# Editing a nanobody against an AraC family regulator

The site on this AraC family transcriptional regulator from Bacillaceae poses a mixed chemical problem. Its loops present backbone groups and charges of both signs, while nearby helices and strands carry aromatic and aliphatic side chains. A binder must cover nonpolar surface while replacing the hydrogen bonds that polar groups make with water. The binder here is a nanobody, and all structures and binding effects come from calculation, not experiment.

Target sequence: MKLLIQEAANKSLPALKLVGFRVLCRSGEEYVEEIPKAVDQLFVQKSEIPHVVTSNGYYGVFMVDACHPDVDGYWVCMEVGEFGELPEGMEELTIPEQTYATITYQGPHTYIMKAYRELHDWISKKGCERLLNTWHLEKYSAFPSSDKHLDVELYDTIRRGVIDGK

Starting nanobody: QVQLQESGGGLVQAGGSLRLSCAASGTISGFYRTGWYRQAPGKERELVASINSRGSTYYADSVKGRFTISRDNAKNTVYLQMNSLKPEDTAVYYCAVREDFFFAFSERGAYWGQGTQVTVSS

Computed backbone of the complex, before any changes:
């Protein structure tokens, strides 16, 4: 049985307005436990978020190599067309217009690092620069069910530049 | 696997200085942020200063202007120079290193040292 890792590509997105929960933990063990709980809570409360663009999935968002504590953590969010009244416990996050290297992964959650390795290798092979101190995304097409199968598009932010058409 | 060792703590009088060191051993893949945290008895651990892989820094308001974080990549060591120390700086100081990638179903977080005690007498 074969994992589905699609060919990497580049993609530019306009600025995103996001509403959701910031998960901030001291250790990796805590993140493994707390992120799924935040995703479940987002699912329960998503109808309280005004102006949601797409209600069937969510974003995981994190700042790479940031030193400032206000942007530390992992955010689980819904995209909105505009900000409105904020549900209890949620925060607003704005992601600037950025260019990304992207790859789509479908398969067991235990192999997601294989997709990241392929994406990072693709970035290096293309001569692109992966940006630090900026927002990176994981776009989930659905809220999780009882199985541990992912359908996720990974977004690593890159500097604009010449990219061979692959 | 990364192991961190703090050193440089001790007893110092108010107005004095100490320099903490955090030496890392092992391999860190990718880009990473290093931070100094402190925890006083009965209080939560707080971030004091951090430095990212490109040398950008952050300082808590309570230490800004008195503490300086720096990094020596050749020695794989991060330093915290603490000047004009006050009794309220008394705490166990920890260093931590974070790798740069996160995902929902995999371990994320920091490697921590065991801490070094700083005691500032009045």
């Amino acid at each position: 049985m074969k994992l589905l890792i699609q060919e990497a590509a580049n993609k530019s997105l306009p600025a995103l307005k996001l509403v959701g929960f910031r998960v901030l933990c001291r250790s990796g063990e805590e993140y493994v436990e707390e992120i799924p709980k935040a995703v479940d809570q987002l699912f329960v409360q998503k109808s309280e978020i005004p102006h949601v663009v797409t209600s069937n999935g969510y974003y995981g968002v994190f700042m790479v190599d940031a030193c400032h504590p206000d942007v530390d953590g992992y955010w689980v969010c819904m995209e909105v067309g505009e900000f409105g009244e904020l549900p209890e416990g949620m925060e607003e996050l704005t992601i600037p217009e950025q260019t990304y290297a992207t790859i789509t992964y479908q398969g067991p959650h235990t192999y997601i690092m294989k997709a990241y390795r392929e994406l990072h290798d693709w970035i290096s092979k293309k001569g692109c620069e992966r940006l630090l101190n900026t927002w990176h995304l994981e776009k989930y097409s659905a809220f999780p069910s009882s199985d541990k199968h992912l359908d996720v598009e990974l977004y690593d932010t890159i500097r604009r530049g010449v990219i061979d058409g692959k | 696997q990364v192991q961190l060792q703090e050193s440089g703590g001790g007893l110092v009088q108010a107005g004095g200085s100490l320099r903490l060191s955090c030496a890392a051993s092992g391999t860190i893949s990718g880009f990473y942020r290093t931070g100094w945290y402190r925890q006083a008895p009965g209080k939560e651990r707080e971030l004091v200063a951090s430095i990212n892989s490109r040398g950008s820094t952050y300082y808590a308001d309570s230490v800004k202007g008195r503490f300086t974080i720096s990094r020596d990549n050749a020695k794989n060591t991060v330093y915290l120079q603490m000047n004009s120390l006050k009794p309220e700086d008394t705490a166990v100081y920890y260093c931590a290193v974070r790798e740069d990638f996160f995902f929902a179903f995999s371990e994320r977080g920091a490697y921590w040292g065991q801490g070094t005690q700083v005691t500032v007498s009045s």

Numbering is sequential along each chain and follows no antibody scheme. Each step edits the reference, meaning the best design so far.

## Step 1: Positions 56, 58 and 103

The edits are serine 56 to arginine and tyrosine 58 to lysine in CDR2, and phenylalanine 103 to serine in CDR3. Ser56 grazes target Cys67, Tyr58 lies against target Cys67, His68 and Pro69, and Phe103 covers target Ile112, Met113 and Tyr116.

The variant is predicted to bind worse and is dropped. It cannot be placed reliably, so its contacts are unknown. Lost aromatic packing may contribute, but no single edit can be blamed.

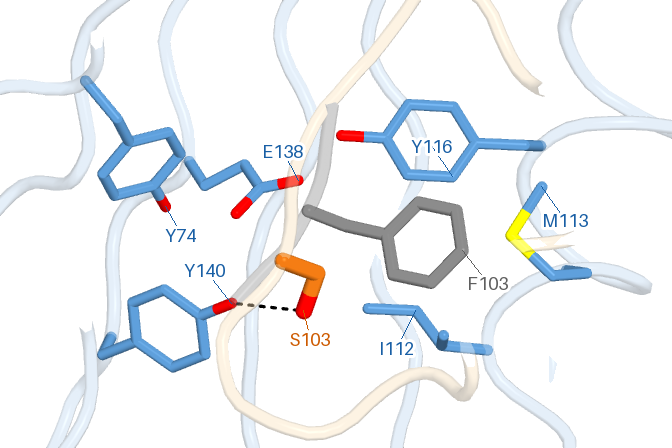
Phenylalanine 103 to serine, with the old side chain gray, the new one orange, and target residues including Ile112, Met113 and Tyr116 blue. The close-ups each come from a single predicted structure, whose polar contacts are dashed; the text counts only contacts that most of the models share.

## Step 2: Positions 33, 54 and 58

This step changes arginine 33 to isoleucine, arginine 54 to lysine and tyrosine 58 to leucine. In CDR1, Arg33 pairs with target Asp72, hydrogen-bonds to the Ala66 backbone and rests on Ala66 and Cys67. In CDR2, Arg54 pairs with target Glu129 and touches Leu132, near the like charge of Arg159. Binder Tyr58 covers target residues 67 to 69.

The calculation disfavors the combination. No dependable pose emerges, though isoleucine's inability to form the Asp72 salt bridge is one plausible cost.

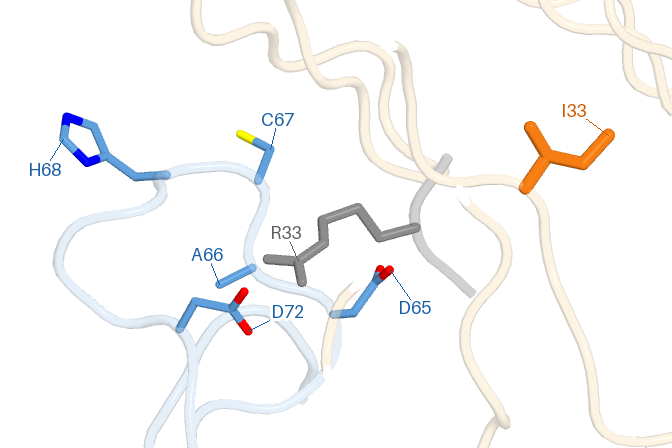
Arginine 33 to isoleucine, overlaid on the earlier pose near target Ala66, Cys67 and Asp72.

## Step 3: Positions 54 and 58

Arginine 54 to serine alters the partner of target Glu129, and tyrosine 58 to glycine removes the ring over target His68 and Pro69.

Predicted binding is worse, and the binding geometry is uncertain. These small residues probably cannot reach either patch.

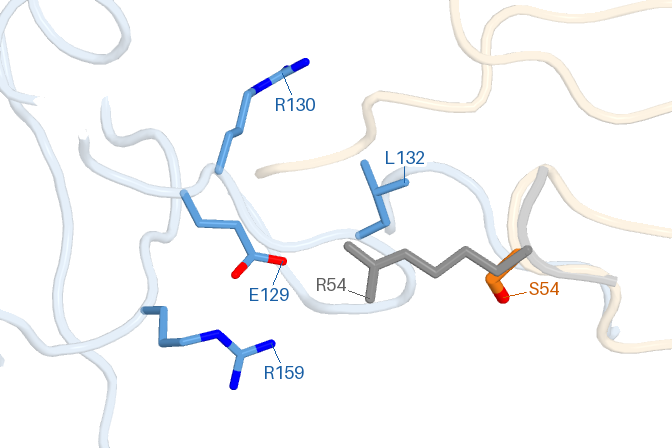
Arginine 54 to serine, overlaid on the earlier pose near target Glu129, Leu132 and Arg159.

## Step 4: Positions 33 and 108

Arginine 33 to aspartate comes with arginine 108 to proline in CDR3. Arg33 bridges to target Asp72, whereas Arg108 only brushes target Gly28.

The pair is disfavored by the calculation and yields no trustworthy pose. Aspartate might repel Asp72, and proline might distort CDR3.

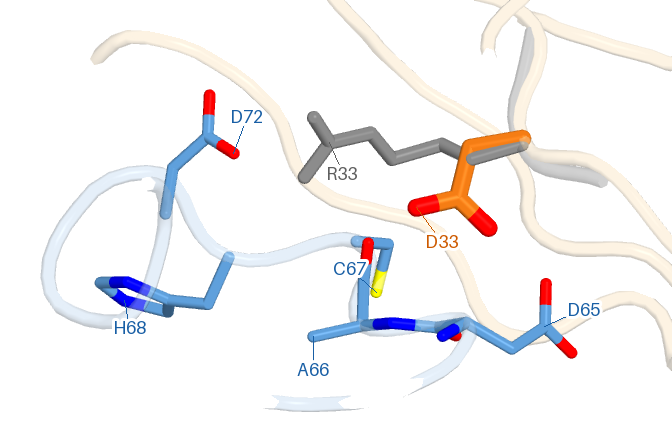
Arginine 33 to aspartate, overlaid on the earlier pose near target Asp65 and Asp72.

## Step 5: Positions 52 and 58

The edits are asparagine 52 to threonine and tyrosine 58 to lysine. In CDR2, Asn52 sits against target Asp65 and hydrogen-bonds to its backbone, while binder Tyr58 lies farther along that target loop.

This design is predicted to bind worse. Its contacts are unresolved, but threonine may be too short for the backbone bond, and lysine offers no flat face to target Pro69.

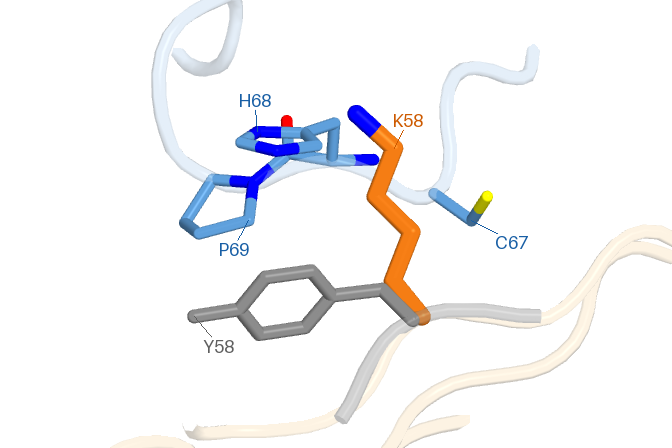
Tyrosine 58 to lysine, overlaid on the earlier pose near target Cys67, His68 and Pro69.

## Step 6: Positions 52 and 98

Asparagine 52 to threonine now accompanies arginine 98 to glutamine in CDR3. Asn52 holds the backbone of target Asp65, and Arg98 forms a salt bridge with target Asp72.

The calculation disfavors these edits and settles on no clear pose. Losing either the backbone bond or the charge pair could be responsible.

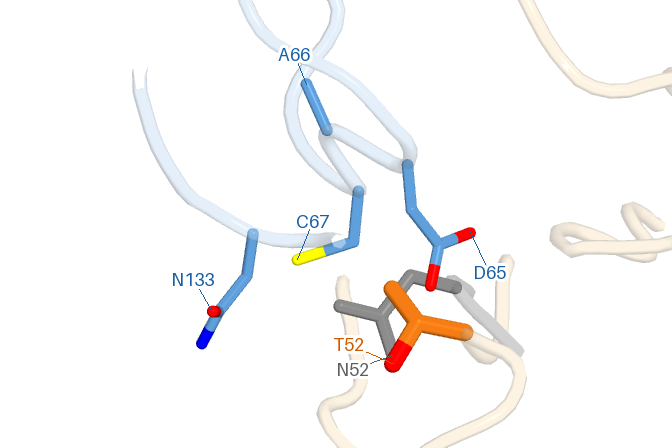
Asparagine 52 to threonine, near target Asp65, Ala66, Cys67 and Asn133.

## Step 7: Positions 33 and 53

This step changes arginine 33 to lysine and serine 53 to arginine. Arg33 engages target Ala66, Cys67 and Asp72, and Ser53 in CDR2 hydrogen-bonds to target Asp65 through both backbone and side chain.

The variant is predicted to bind worse, so the starting design remains the reference. Without a reliable pose, one can only infer that hydrogen-bond geometry may matter more to this acidic loop than added positive charge.

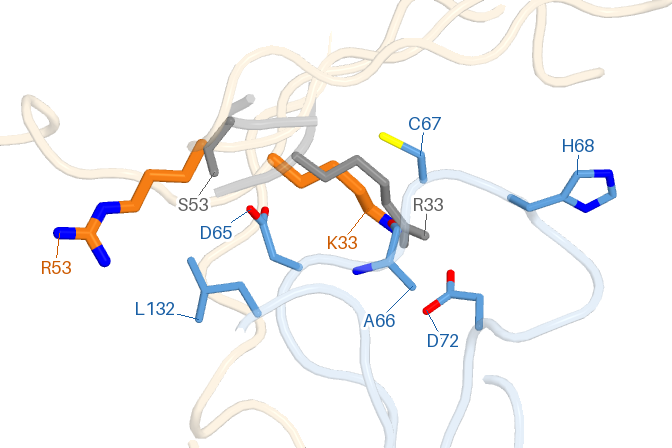
Arginine 33 to lysine and serine 53 to arginine, near target Asp65, Ala66 and Asp72.

## Step 8: Positions 104 and 108

The CDR3 edits are alanine 104 to lysine and arginine 108 to lysine. Ala104 scarcely reaches target Ile35, Tyr74, Glu138 and Tyr140, and Arg108 skims target Gly28.

The calculation favors the pair, which becomes the reference. Lys104 lies against target Tyr31 and Tyr74 and forms a salt bridge with Glu138, while Lys108 makes no lasting contact. Binder Phe101 gains target Val64, and Phe105 trades target His109 for Ile112. The contacts suggest that Lys104 fills room alanine left empty, although the edits are not tested separately.

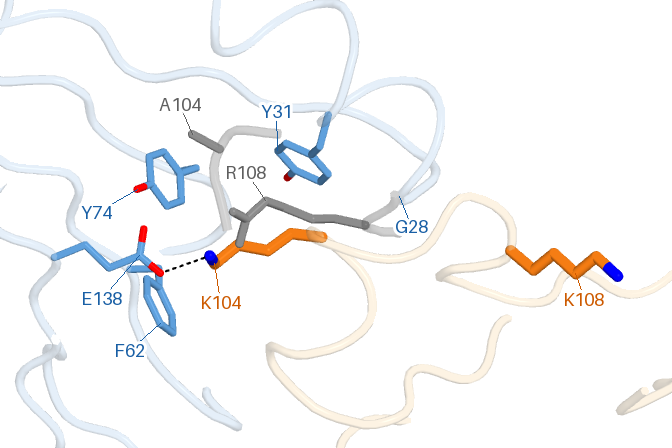
Alanine 104 to lysine and arginine 108 to lysine, with the old binder overlaid on the new pose near target Gly28, Tyr31, Tyr74 and Glu138.

## Step 9: Position 50

The single edit is serine 50 to phenylalanine in CDR2. Ser50 hydrogen-bonds to the backbone of target Cys67.

Predicted binding is worse, and serine stays. The ring contacts target Ala66, Cys67 and His68, but the hydrogen bond disappears. Binder Tyr58 also loses target Cys67, and Phe101 loses target Val64. Added bulk apparently cannot compensate for a missing hydroxyl and disturbed packing.

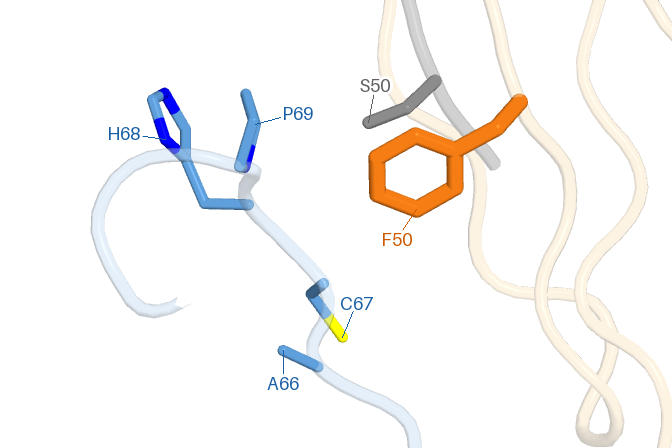
Serine 50 to phenylalanine, near target Ala66, Cys67, His68 and Pro69.

## Step 10: Positions 58, 102 and 105

The edits are tyrosine 58 to asparagine and, in CDR3, phenylalanine 102 to alanine and phenylalanine 105 to glycine. Binder Tyr58 covers target residues 67 to 69, Phe102 meets target Met113, Tyr116 and His120, and Phe105 meets target Ile112 and Met113.

The variant is predicted to bind far worse and is discarded. It has no reliable pose. Removing three rings together probably sacrifices too much packing.

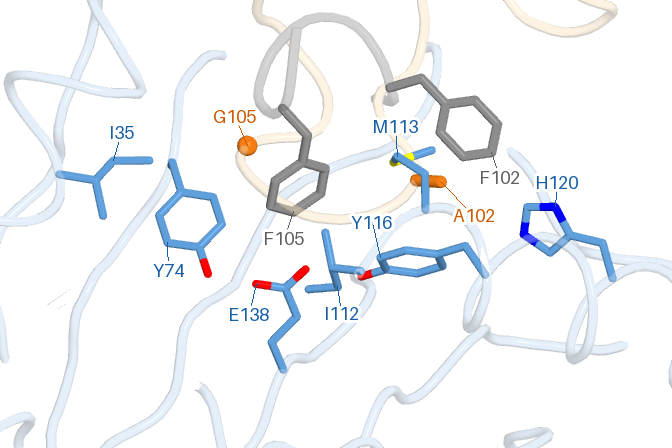
Phenylalanine 105 to glycine and phenylalanine 102 to alanine, overlaid on the earlier pose near target Ile112, Met113, Tyr116 and His120.

## Step 11: Positions 102, 103 and 105

This step changes phenylalanine 102 to glutamate, phenylalanine 103 to glycine and phenylalanine 105 to tyrosine. Phe102 and Phe105 lie on the target's helical surface around Met113, and in this reference Phe103 contacts target Tyr31.

The design is predicted to bind better and becomes the reference. Glu102 stays against target Met113, Tyr116 and His120, pairs with Arg130, and hydrogen-bonds to His120 and, through its backbone, Tyr116. Gly103 makes only glancing contacts. Tyr105 fits against target His109, Ile112, Asp147 and Leu150, hydrogen-bonding to Asp147.

Elsewhere, binder Lys104 exchanges its salt bridge for a hydrogen bond to the target's Tyr58, and Phe101 leaves target Tyr116 and His120. The new polar bonds may outweigh these losses, perhaps helped by glycine's flexibility, but credit belongs to the set.

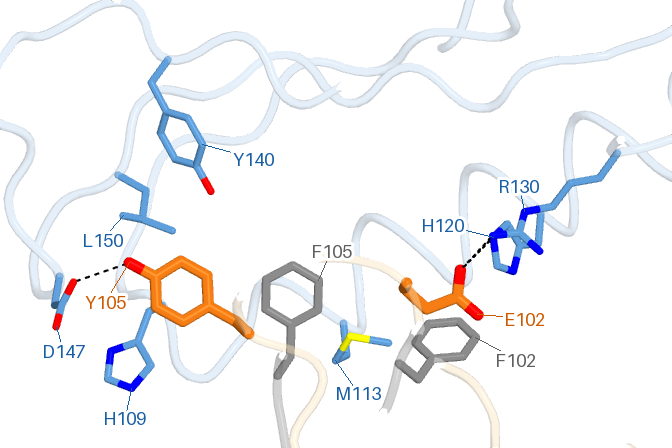
Phenylalanine 102 to glutamate and phenylalanine 105 to tyrosine, near target His109, His120, Arg130 and Asp147.

## Step 12: Position 53

Serine 53 to arginine is now made alone. Ser53 holds target Asp65 through its backbone and hydroxyl.

The calculation strongly disfavors the edit, and the reference stands. Arg53 keeps the backbone bond, forms a salt bridge with Asp65 and touches target Leu132. However, it approaches target Arg130, and binder Asp100 ends up near Asp65. Like-charge repulsion and the lost hydroxyl likely outweigh the new salt bridge.

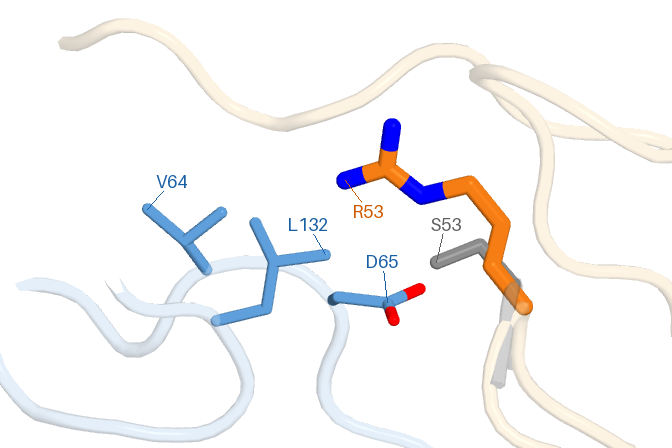
Serine 53 to arginine, near target Val64, Asp65 and Leu132.

## Step 13: Position 100

The edit is aspartate 100 to leucine in CDR3. In the reference, Asp100 only grazes target Met113.

Leucine is favored by the calculation and carried forward. It rests on target Val64 and Asp65, and binder Phe101 gains a backbone-to-backbone hydrogen bond with Val64. Binder Arg33 and Asn52 add packing with target Asp65 and Cys67, respectively. Replacing an acid with a nonpolar group probably lets this acidic loop settle closer.

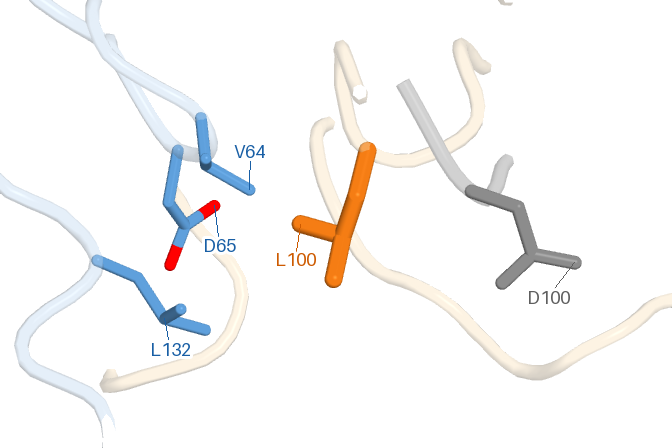
Aspartate 100 to leucine, near target Val64, Asp65 and Leu132.

## Step 14: Positions 57 and 101

Threonine 57 to methionine in CDR2 accompanies phenylalanine 101 to valine in CDR3. Thr57 brushes target Cys67. Phe101 nestles among target Tyr31, Phe62, Val64 and Tyr74 and bonds to the Val64 backbone.

Predicted binding is far worse, so neither edit is kept. Met57 remains peripheral, while Val101 hardly reaches Phe62 and Val64 and loses the backbone bond. Binder Glu102 gains packing with target Tyr116 and His120. The vacated aromatic pocket is the likelier cause, though it is not isolated.

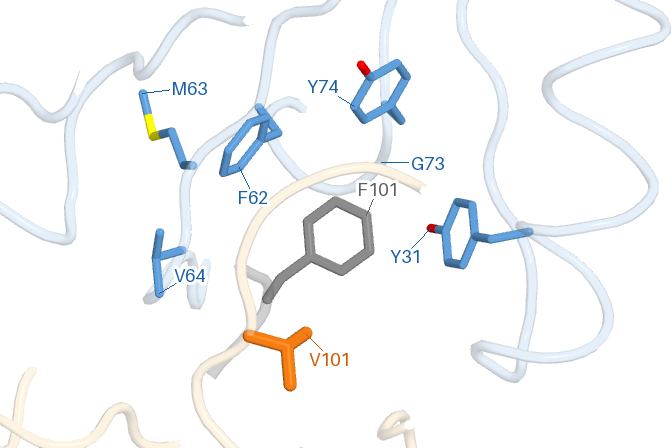
Phenylalanine 101 to valine, near target Tyr31, Phe62, Val64 and Tyr74.

## Step 15: Positions 32 and 50

The edits are tyrosine 32 to glycine in CDR1 and serine 50 to threonine. Tyr32 skims target Asp65, and Ser50 bonds to the backbone of target Cys67.

The pair is predicted to bind better and becomes the reference. Gly32 and Thr50 keep their predecessors' contacts. Binder Arg33 swaps packing against target Asp65 for a hydrogen bond from its own backbone and gains contact with Cys67, while Arg54 gains target Leu132. A subtle repositioning is possible, but the edited residues' own contacts do not explain the gain.

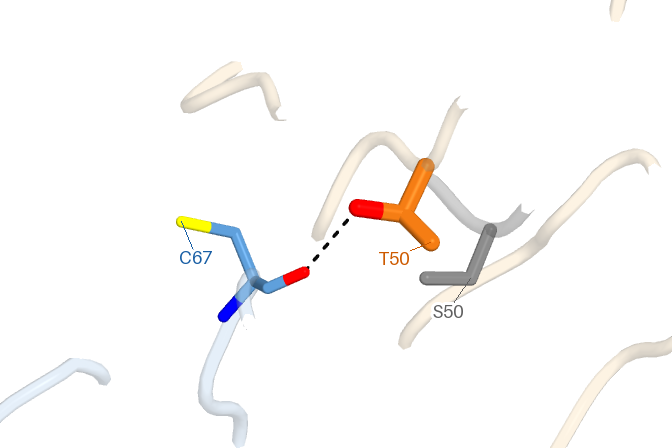
Serine 50 to threonine, beside target Cys67.

## The resulting design

The step 15 design is the best overall and is predicted to bind far better than the start. It carries Gly32, Thr50, Leu100, Glu102, Gly103, Lys104, Tyr105 and Lys108.

Final nanobody: QVQLQESGGGLVQAGGSLRLSCAASGTISGFGRTGWYRQAPGKERELVATINSRGSTYYADSVKGRFTISRDNAKNTVYLQMNSLKPEDTAVYYCAVRELFEGKYSEKGAYWGQGTQVTVSS

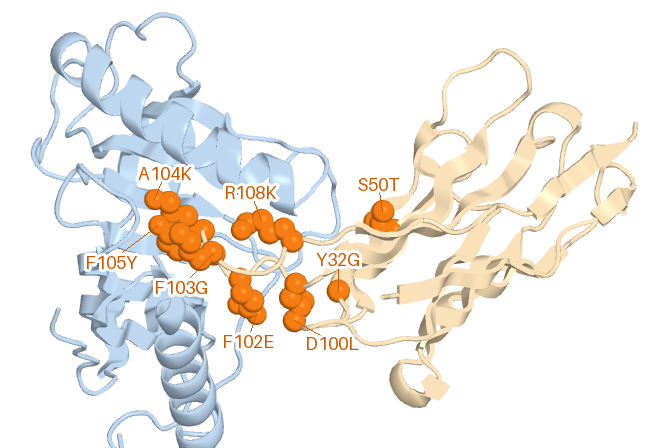
The final complex, with the target pale blue, the binder pale orange and side chains that differ from the start as orange spheres.

## What this target wants from a binder

Along the target loop from Val64 to Asp72, the predictions favor precise polar contacts: small hydroxyl side chains at binder positions 50 and 53, asparagine at 52, and arginines at 33 and 98 facing Asp72. Binder Tyr58 covers target His68 and Pro69, and Arg54 pairs with nearby target Glu129. Support for positions 33, 52, 54, 58 and 98 rests on modelled contacts and combined edits only.

In CDR3, the predictions favor leucine over aspartate at 100 and an aromatic ring at 101 for the pocket of target Tyr31, Phe62 and Tyr74. Favored combinations also place an acid at 102 facing target Arg130, glycine at 103, a long lysine at 104 reaching target Tyr58 and Tyr74, and tyrosine at 105 against target His109, Ile112 and Leu150.

The calculation disfavors a bulky ring at 50, arginine at 53, and the combinations that replace binder Arg33 or Tyr58, shrink Phe101, or cut positions 102 and 105 down to minimal residues.